# Substitutions in a minibinder against ACR COG1399

The target is ACR COG1399 from the Terrabacteria group, possibly a single domain of it.

Target sequence: MKWSIQQLRKLPTPYHFSDTIDFSEWIKSVDDIISIDKVEVTGDISKIDEETFRFVYQFVANMELQCALTLRPVPYVIDLTCDEVYSKVDSDDYFLIEKNTVDLDEMVWTNILLEKPINVTLPNAHEILKSEGVVLDDTEGQDINDEEVLFYSNGIEEDKN

Starting binder: SPMPLADLAELYKLIFRLNPPDEAEAIVSYMLEQAEGVQFRLIERYLIRVRRRMAAAERRRRQ

Predicted complex (target, then binder):
Amino acid sequence: MKWSIQQLRKLPTPYHFSDTIDFSEWIKSVDDIISIDKVEVTGDISKIDEETFRFVYQFVANMELQCALTLRPVPYVIDLTCDEVYSKVDSDDYFLIEKNTVDLDEMVWTNILLEKPINVTLPNAHEILKSEGVVLDDTEGQDINDEEVLFYSNGIEEDKN
Amino acid sequence: SPMPLADLAELYKLIFRLNPPDEAEAIVSYMLEQAEGVQFRLIERYLIRVRRRMAAAERRRRQ
């Protein structure tokens, strides 16, 4: 869904909108996104002035991300409410209206990319690796029990490189 | 070739992690001046989020 600035100026405000966006082609450029369900976006547009428009919208992105350790699917949900001001006037607090167009698909996608974590892991990732024959590095000078230590941690560990 | 958007999102987070906030903002603002389309929107969104977080943190410290 896109609006030109001419369309935005003519909208009855508050203007209620809804759309369904299919990001299946978009995730192909993101290595750790395995799948994304269609995203339903609902929101309102308010006119502040002839150059400036407020977008308040909400969406839920249901995704499968790749486990950083096992490469298996990890369910991940982004539930976001956005309150954003779009303007032809350049300001630190405003999103700039470029080429007289506001593109909802780009708005939602860029929110998804920024909300997505760098890495996710399954809670039982080490158990899965062990069952698949992956040997954890275990030095003789360390008295760490791999399985017991992991159960006392936060329950999810990220690969920190 | 141009950097994929997902890698660009991670790069901006890294810039803010490794630099003082005012220097990171200056670097990313300069990159924003060179960006177009979806890249521009991504960088811009990140800057606005960082600015909002910094403003919220400042308000909490004053209370």

Every structure and binding outcome here is a computational prediction, and none comes from an assay.

## p.Leu32Arg

Problem: Binder Leu32, in helix 2, has no steady target contact. Is the binder predicted to be weaker or stronger with arginine here?

Solution: Stronger. Arg32 forms a salt bridge with target Asp90, so positive charge probably suits this acidic loop. The variant becomes the parent sequence, the basis for further substitutions.

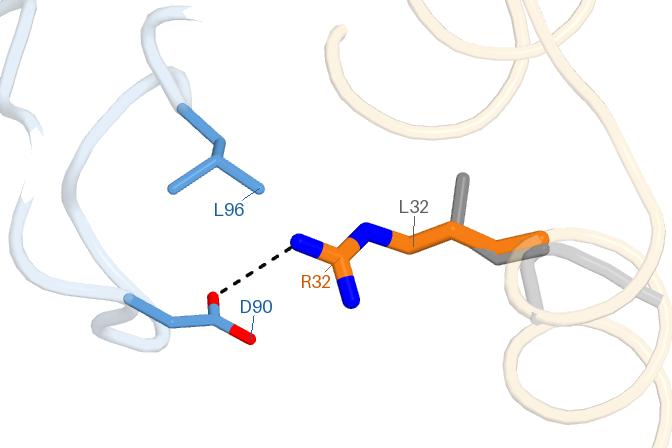
p.Leu32Arg near target Asp90 and Leu96, with the old side chain gray, the new one orange and target residues blue. These views use one predicted model apiece and draw its polar contacts as dashes; a bond that most other predictions lack is treated as absent in the text.

## p.Arg41Lys

Problem: Binder Arg41, in helix 3, lies against target Tyr86, Phe95 and Thr110 and hydrogen-bonds to the Leu96 backbone. Does lysine give a stronger or weaker predicted binder?

Solution: A much weaker one, so the parent stays. Lys41 trades those contacts for a salt bridge with target Glu106. Charge alone apparently cannot replace arginine's broad guanidinium group.

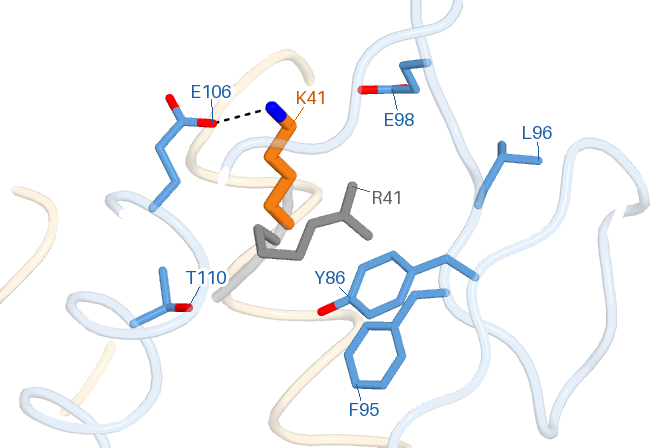
p.Arg41Lys among target Tyr86, Phe95, Leu96, Glu106 and Thr110.

## p.Glu10Arg/p.Glu44Gln

Problem: Binder Glu10, in helix 1, touches target Ile118. Glu44, in helix 3, meets target Phe95 and the Leu96 backbone. Would this pair strengthen the modelled grip?

Solution: Yes, and both are kept. In a shifted pose, Arg10 pairs with target Asp32, despite nearby Lys116, and Gln44 adds a hydrogen bond to the target's Tyr94 backbone. Either could explain the gain.

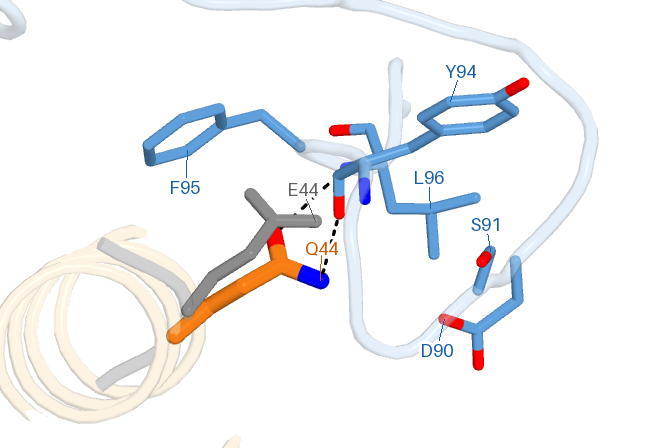
p.Glu44Gln beside target Tyr94, Phe95 and Leu96.

## p.Leu18Glu

Problem: Binder Leu18, in helix 1, makes no lasting target contact. Is predicted binding tighter or looser with glutamate?

Solution: Far looser, and the variant is dropped. Glu18 makes no contact either, but the pose shifts and helix 1 loses contacts with target Val30 and Leu113. Any effect seems indirect.

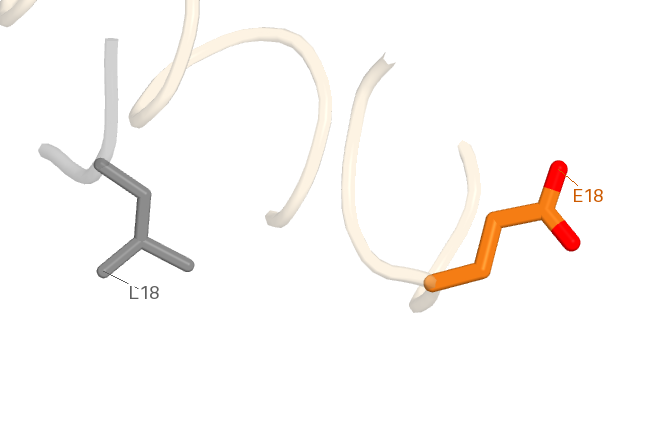
p.Leu18Glu, with no target residue close enough to draw.

## p.Ala9Ile/p.Phe40His

Problem: Binder Ala9 (helix 1) rests on target Leu113, and Phe40 (helix 3) on target Leu96 and Glu98. Is this variant predicted to be weaker or stronger?

Solution: Weaker, so the parent stands. Ile9 adds target Leu114, His40 loses Glu98, and binder Lys13 loses its backbone hydrogen bonds as the pose moves. Isoleucine may crowd helix 1, though neither substitution is isolated.

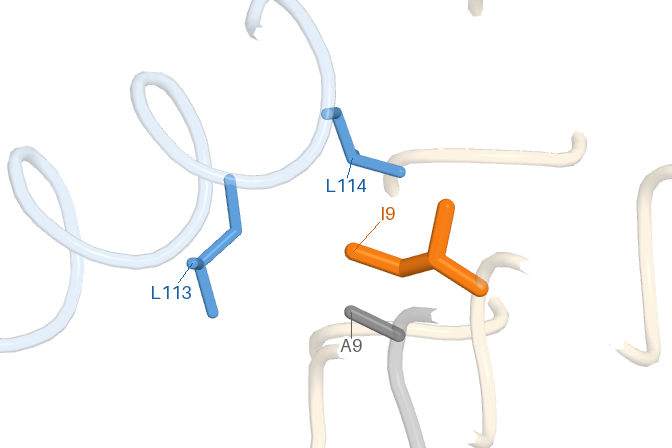
p.Ala9Ile against target Leu113 and Leu114.

## p.Arg17Pro/p.Arg32Gly/p.Arg45Tyr

Problem: Binder Arg17 (helix 1) grazes target Ile118, and Arg32 grazes target Asp92. Arg45 (helix 3) pairs with target Glu84 and hydrogen-bonds to Tyr86 and Thr110. Which describes the predicted variant, stronger or weaker than the parent?

Solution: Much weaker, and it is discarded. The pose shifts, Tyr45 lacks the salt bridge, and Pro17 and Gly32 hold no contacts. Proline and glycine may also destabilize their helices.

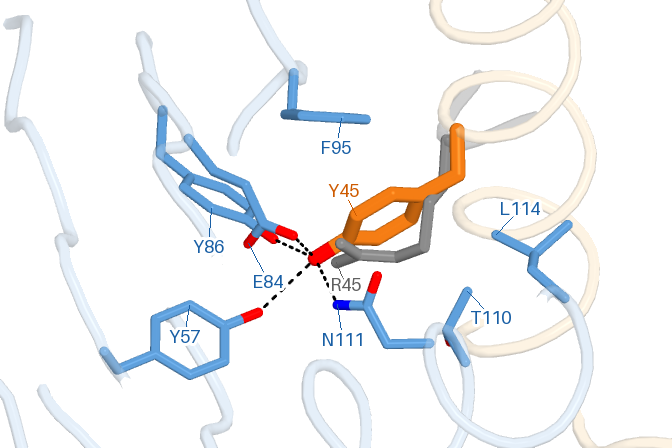
p.Arg45Tyr among target Glu84, Tyr86, Phe95 and Thr110.

## p.Asn19Leu/p.Phe40Arg/p.Ala55Glu

Problem: Binder Phe40 touches target Leu96 and Glu98, while Asn19 (a loop) and Ala55 (helix 3) have no steady partners. Would these substitutions strengthen the predicted grip?

Solution: Yes, and all three carry forward. The pose shifts, Arg40 pairs with target Asp90, and binder Gln44 swaps the target's Leu96 backbone for those of Ser91 and Asp92. Leu19 and Glu55 make no contacts, so Arg40 is the likeliest, though unproven, contributor.

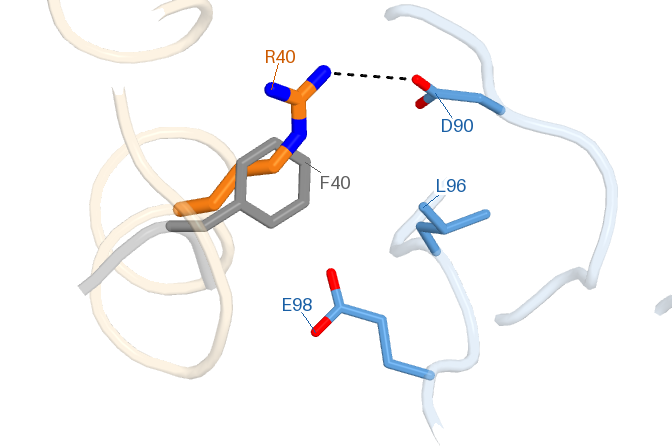
p.Phe40Arg near target Asp90, Leu96 and Glu98.

## p.Lys13Arg/p.Gln39His/p.Gln44Glu

Problem: Binder Lys13 (helix 1) hydrogen-bonds to the target backbone at Leu113, Leu114 and Lys116, as Gln44 does at Ser91, Asp92 and Tyr94. Gln39 (helix 3) is unengaged. Tighter or looser predicted binding?

Solution: Much looser, so the parent remains. Arg13 bonds only to target Leu114, Glu44 only to Leu96, and His39 to nothing. Both networks shrink, perhaps because arginine fits poorly and glutamate cannot donate hydrogen bonds.

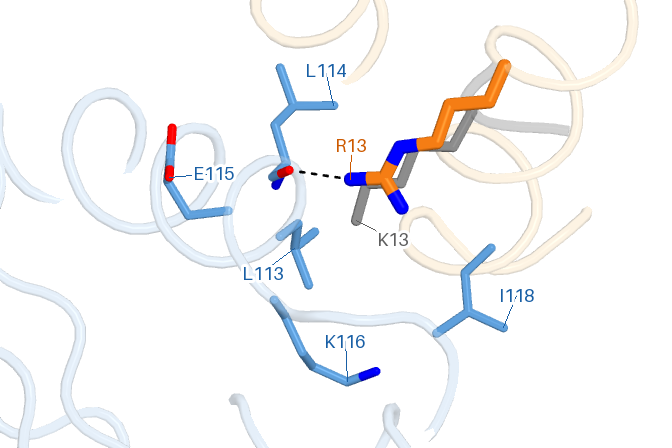
p.Lys13Arg beside target Leu113, Leu114 and Lys116.

## p.Leu5Asp/p.Leu14Met/p.Arg52Met

Problem: In binder helix 1, Leu5 brushes target Trp109 and Leu113, and Leu14 meets Ile118. Arg52 (helix 3) hydrogen-bonds to the target's Asp83 backbone. Weaker or stronger in the model?

Solution: Far weaker, and none is kept. Met14 retains its contact, but Met52 loses the hydrogen bond and Asp5 puts charge beside target Leu113. Either of these could be costly.

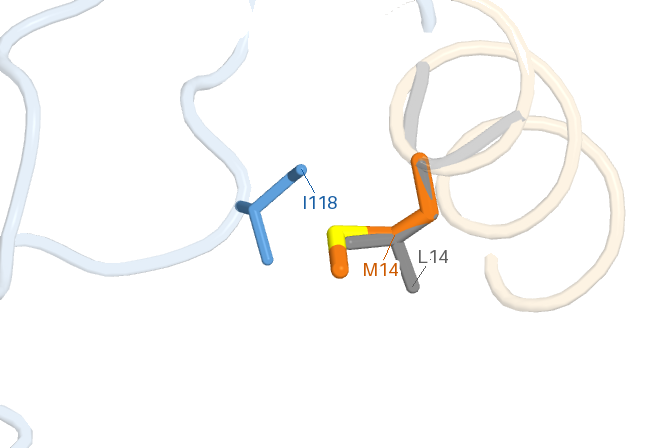
p.Leu14Met against target Ile118.

## p.Lys13Val/p.Arg17Lys/p.Val38Lys

Problem: Binder Lys13 holds its three backbone bonds, Arg17 touches target Lys160, and Val38 (helix 3) touches target Glu106. Is the predicted binder stronger or weaker than the parent?

Solution: Much weaker, and it is set aside. Val13 keeps only target Ile118, while Lys17 and Lys38 make glancing contacts. Valine's side chain cannot hydrogen-bond, which plausibly explains part of the loss.

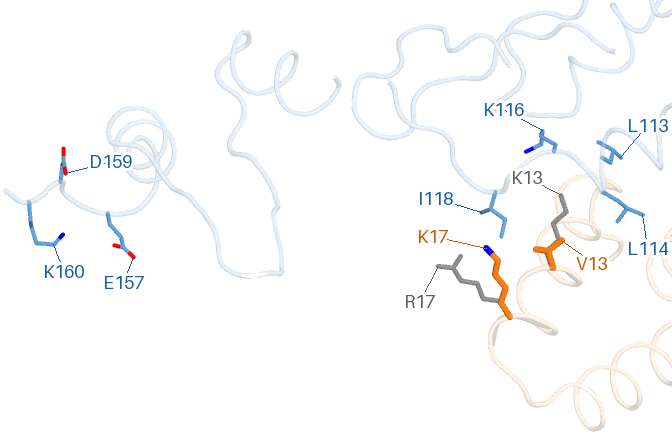
p.Lys13Val and p.Arg17Lys near target Leu114, Ile118 and Lys160.

## p.Leu18Glu

Problem: Binder Leu18 still has no steady partner. Would glutamate strengthen the present parent's predicted grip?

Solution: No, it stays roughly where it was, and the parent is retained. Glu18 again makes no contact. The earlier penalty evidently depends on the surrounding sequence or pose.

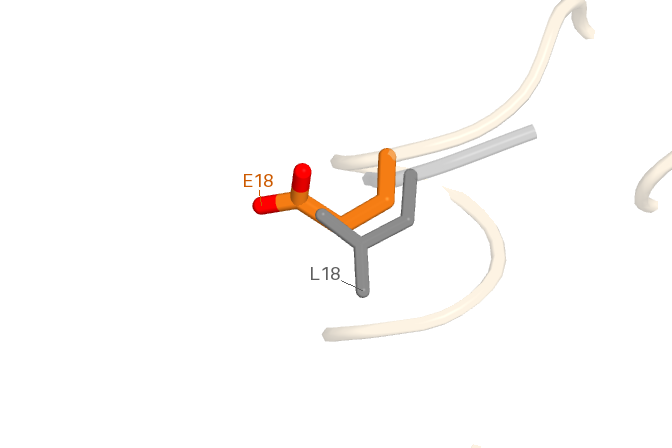
p.Leu18Glu, with no target residue within drawing range.

## p.Arg10His

Problem: Binder Arg10 pairs with target Asp32, touches Ile118 and sits near Lys116. Does histidine tighten or loosen predicted binding?

Solution: It loosens it, so arginine stays. His10 keeps only target Ile118. The salt bridge seems to outweigh any repulsion from Lys116.

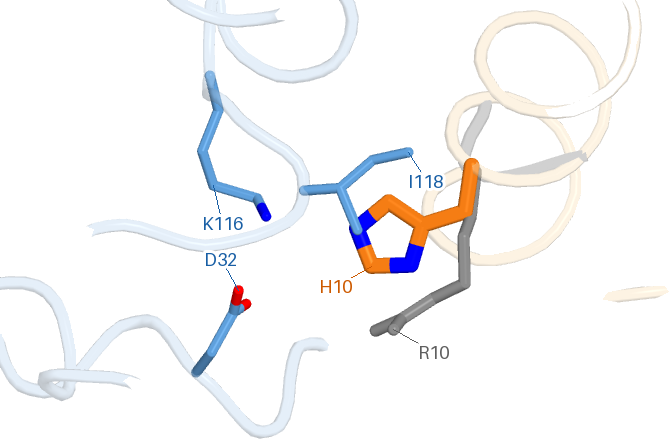
p.Arg10His near target Asp32, Lys116 and Ile118.

## p.Leu42His

Problem: Binder Leu42, in helix 3, lies against target Thr110 and Leu114. Is histidine predicted to bind more weakly or more strongly?

Solution: More weakly, so leucine stays. His42 keeps both contacts, but binder Ala9 and Lys13 lose contacts with target Leu113 and Leu114. A polar ring may disturb this hydrophobic patch.

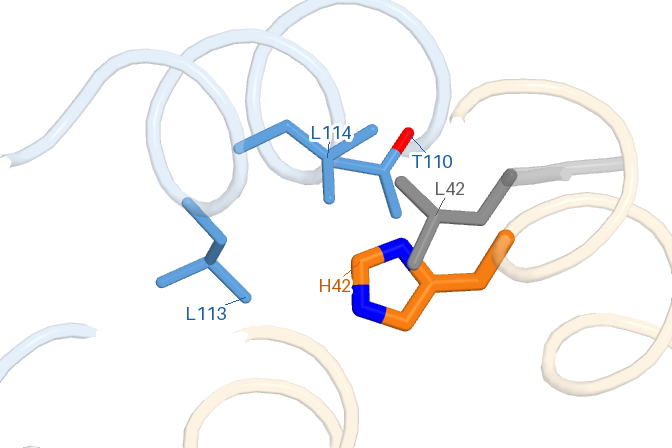
p.Leu42His against target Thr110, Leu113 and Leu114.

## p.Arg10Leu/p.Arg32Gln/p.Arg49Lys

Problem: Binder Arg10 pairs with target Asp32, and Arg32 skims target Asp92. Arg49 (helix 3) pairs with target Glu115 and hydrogen-bonds to Asn111 and the Leu114 backbone. A stronger or weaker predicted binder?

Solution: A weaker one, leaving the parent unchanged. The pose shifts, Leu10 loses the salt bridge, Gln32 has no partner, and Lys49 loses the backbone bond. The cost may be shared.

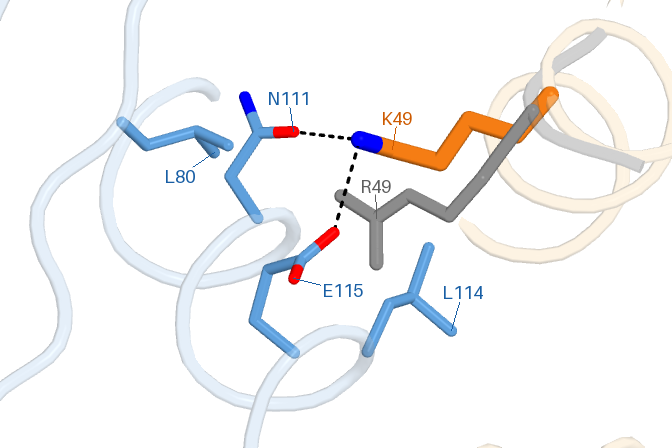
p.Arg49Lys beside target Asn111, Leu114 and Glu115.

## p.Ala6Gly/p.Gln44Ser/p.Arg49Trp

Problem: Binder Ala6 (helix 1) touches target Val30, Gln44 holds the target's Ser91–Tyr94 loop, and Arg49 holds Asn111, Leu114 and Glu115. Would these substitutions strengthen the modelled grip?

Solution: No, they weaken it greatly and are dropped. In the shifted pose, Gly6 makes only faint contacts and Trp49 keeps just a hydrogen bond to target Glu115. Ser44, probably too short, loses the loop.

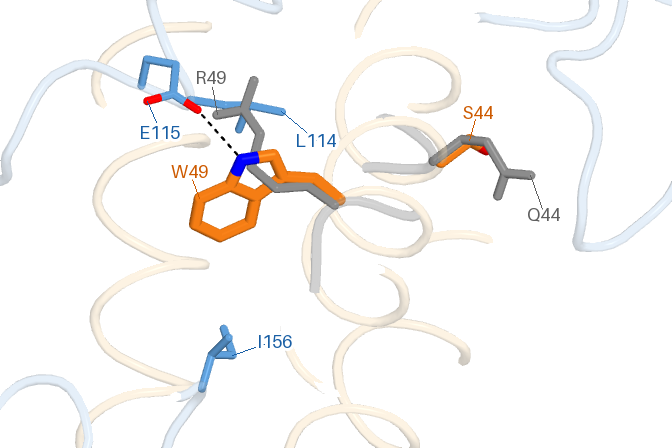
p.Arg49Trp and p.Gln44Ser, with target Leu114, Glu115 and Ile156.

## p.Leu5Trp/p.Arg17Lys/p.Arg45Tyr

Problem: Binder Leu5 brushes target Trp109 and Leu113, Arg17 touches Lys160, and Arg45 bonds to Glu84, Tyr86, Thr110 and Asn111. Tighter or looser predicted binding?

Solution: Far looser, so the parent stands. The binder cannot be placed reliably, leaving its new contacts unknown. Both Tyr45 variants fare badly, which implicates that substitution without isolating it.

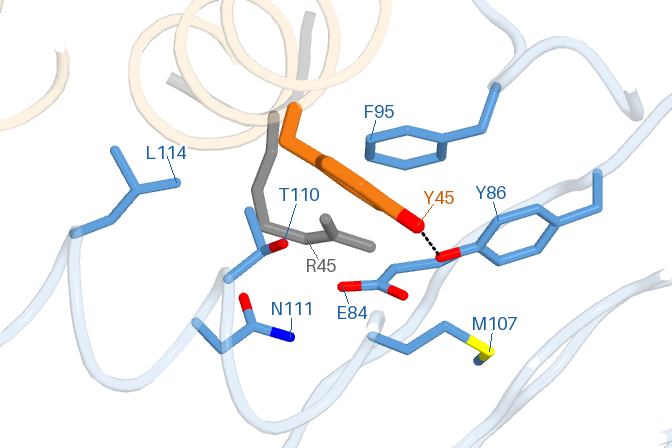
p.Arg45Tyr with target Glu84, Tyr86, Thr110 and Asn111.

## p.Arg32Asp

Problem: Binder Arg32 only skims target Asp92. Is the binder predicted to be weaker or stronger with aspartate?

Solution: Much weaker, so arginine stays. The new aspartate has no partner, and binder Gln44 loses all three backbone bonds. Repulsion from target Asp90 and Asp92 may dislodge the loop.

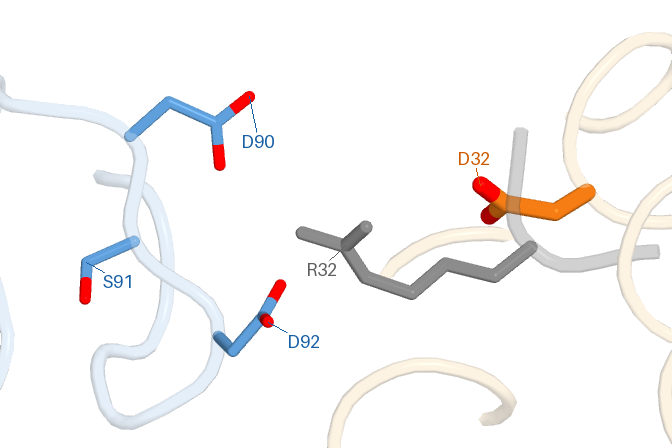
p.Arg32Asp near target Asp90, Ser91 and Asp92.

## p.Tyr12Val

Problem: Binder Tyr12, in helix 1, has no steady target contact. Does valine give a stronger or weaker predicted binder?

Solution: A stronger one, and it is kept. Val12 only grazes target Leu114, too little to explain the gain.

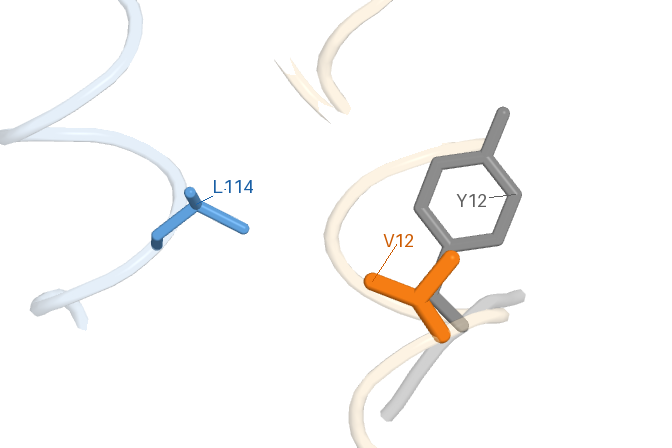
p.Tyr12Val near target Leu114.

## What the predictions favor

The best design carries p.Glu10Arg/p.Tyr12Val/p.Asn19Leu/p.Leu32Arg/p.Phe40Arg/p.Glu44Gln/p.Ala55Glu. It is predicted to bind far better than the starting binder, with a confidently modelled interface.

Final binder: SPMPLADLARLVKLIFRLLPPDEAEAIVSYMREQAEGVQRRLIQRYLIRVRRRMEAAERRRRQ

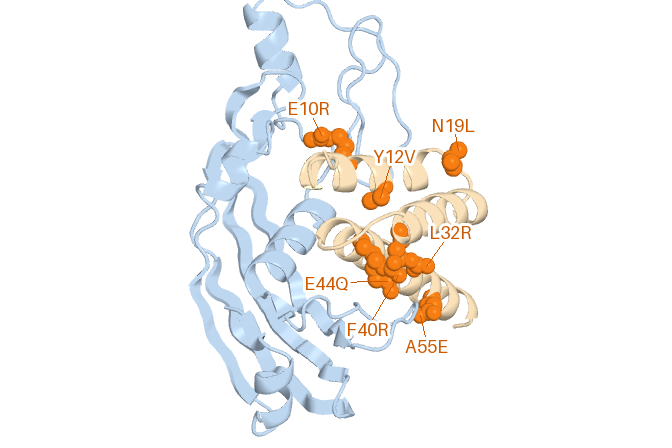
The final complex, with the target pale blue, the binder pale orange and the substituted side chains as orange spheres.

The predictions favor arginines facing the target's acidic residues: binder Arg10 with Asp31 and Asp32, Arg32 with Asp92, Arg40 with Asp90, Arg41 with Glu98 and Glu106, Arg45 with Glu84, and Arg49 with Glu115. They also favor hydrogen-bond donors that reach the target backbone, notably binder Lys13, Gln44 and Arg52.

Nonpolar side chains complete the interface. Small binder Ala6 and Ala9 meet target Val30 and Leu113, while Leu14 and Leu42 cover target Ile118 and Leu114.

The models argue against aspartate at binder position 32, lysine at 41 and histidine at 10 or 42. On evidence from combined substitutions only, they also discourage replacing Lys13, Gln44, Arg45 or Arg49.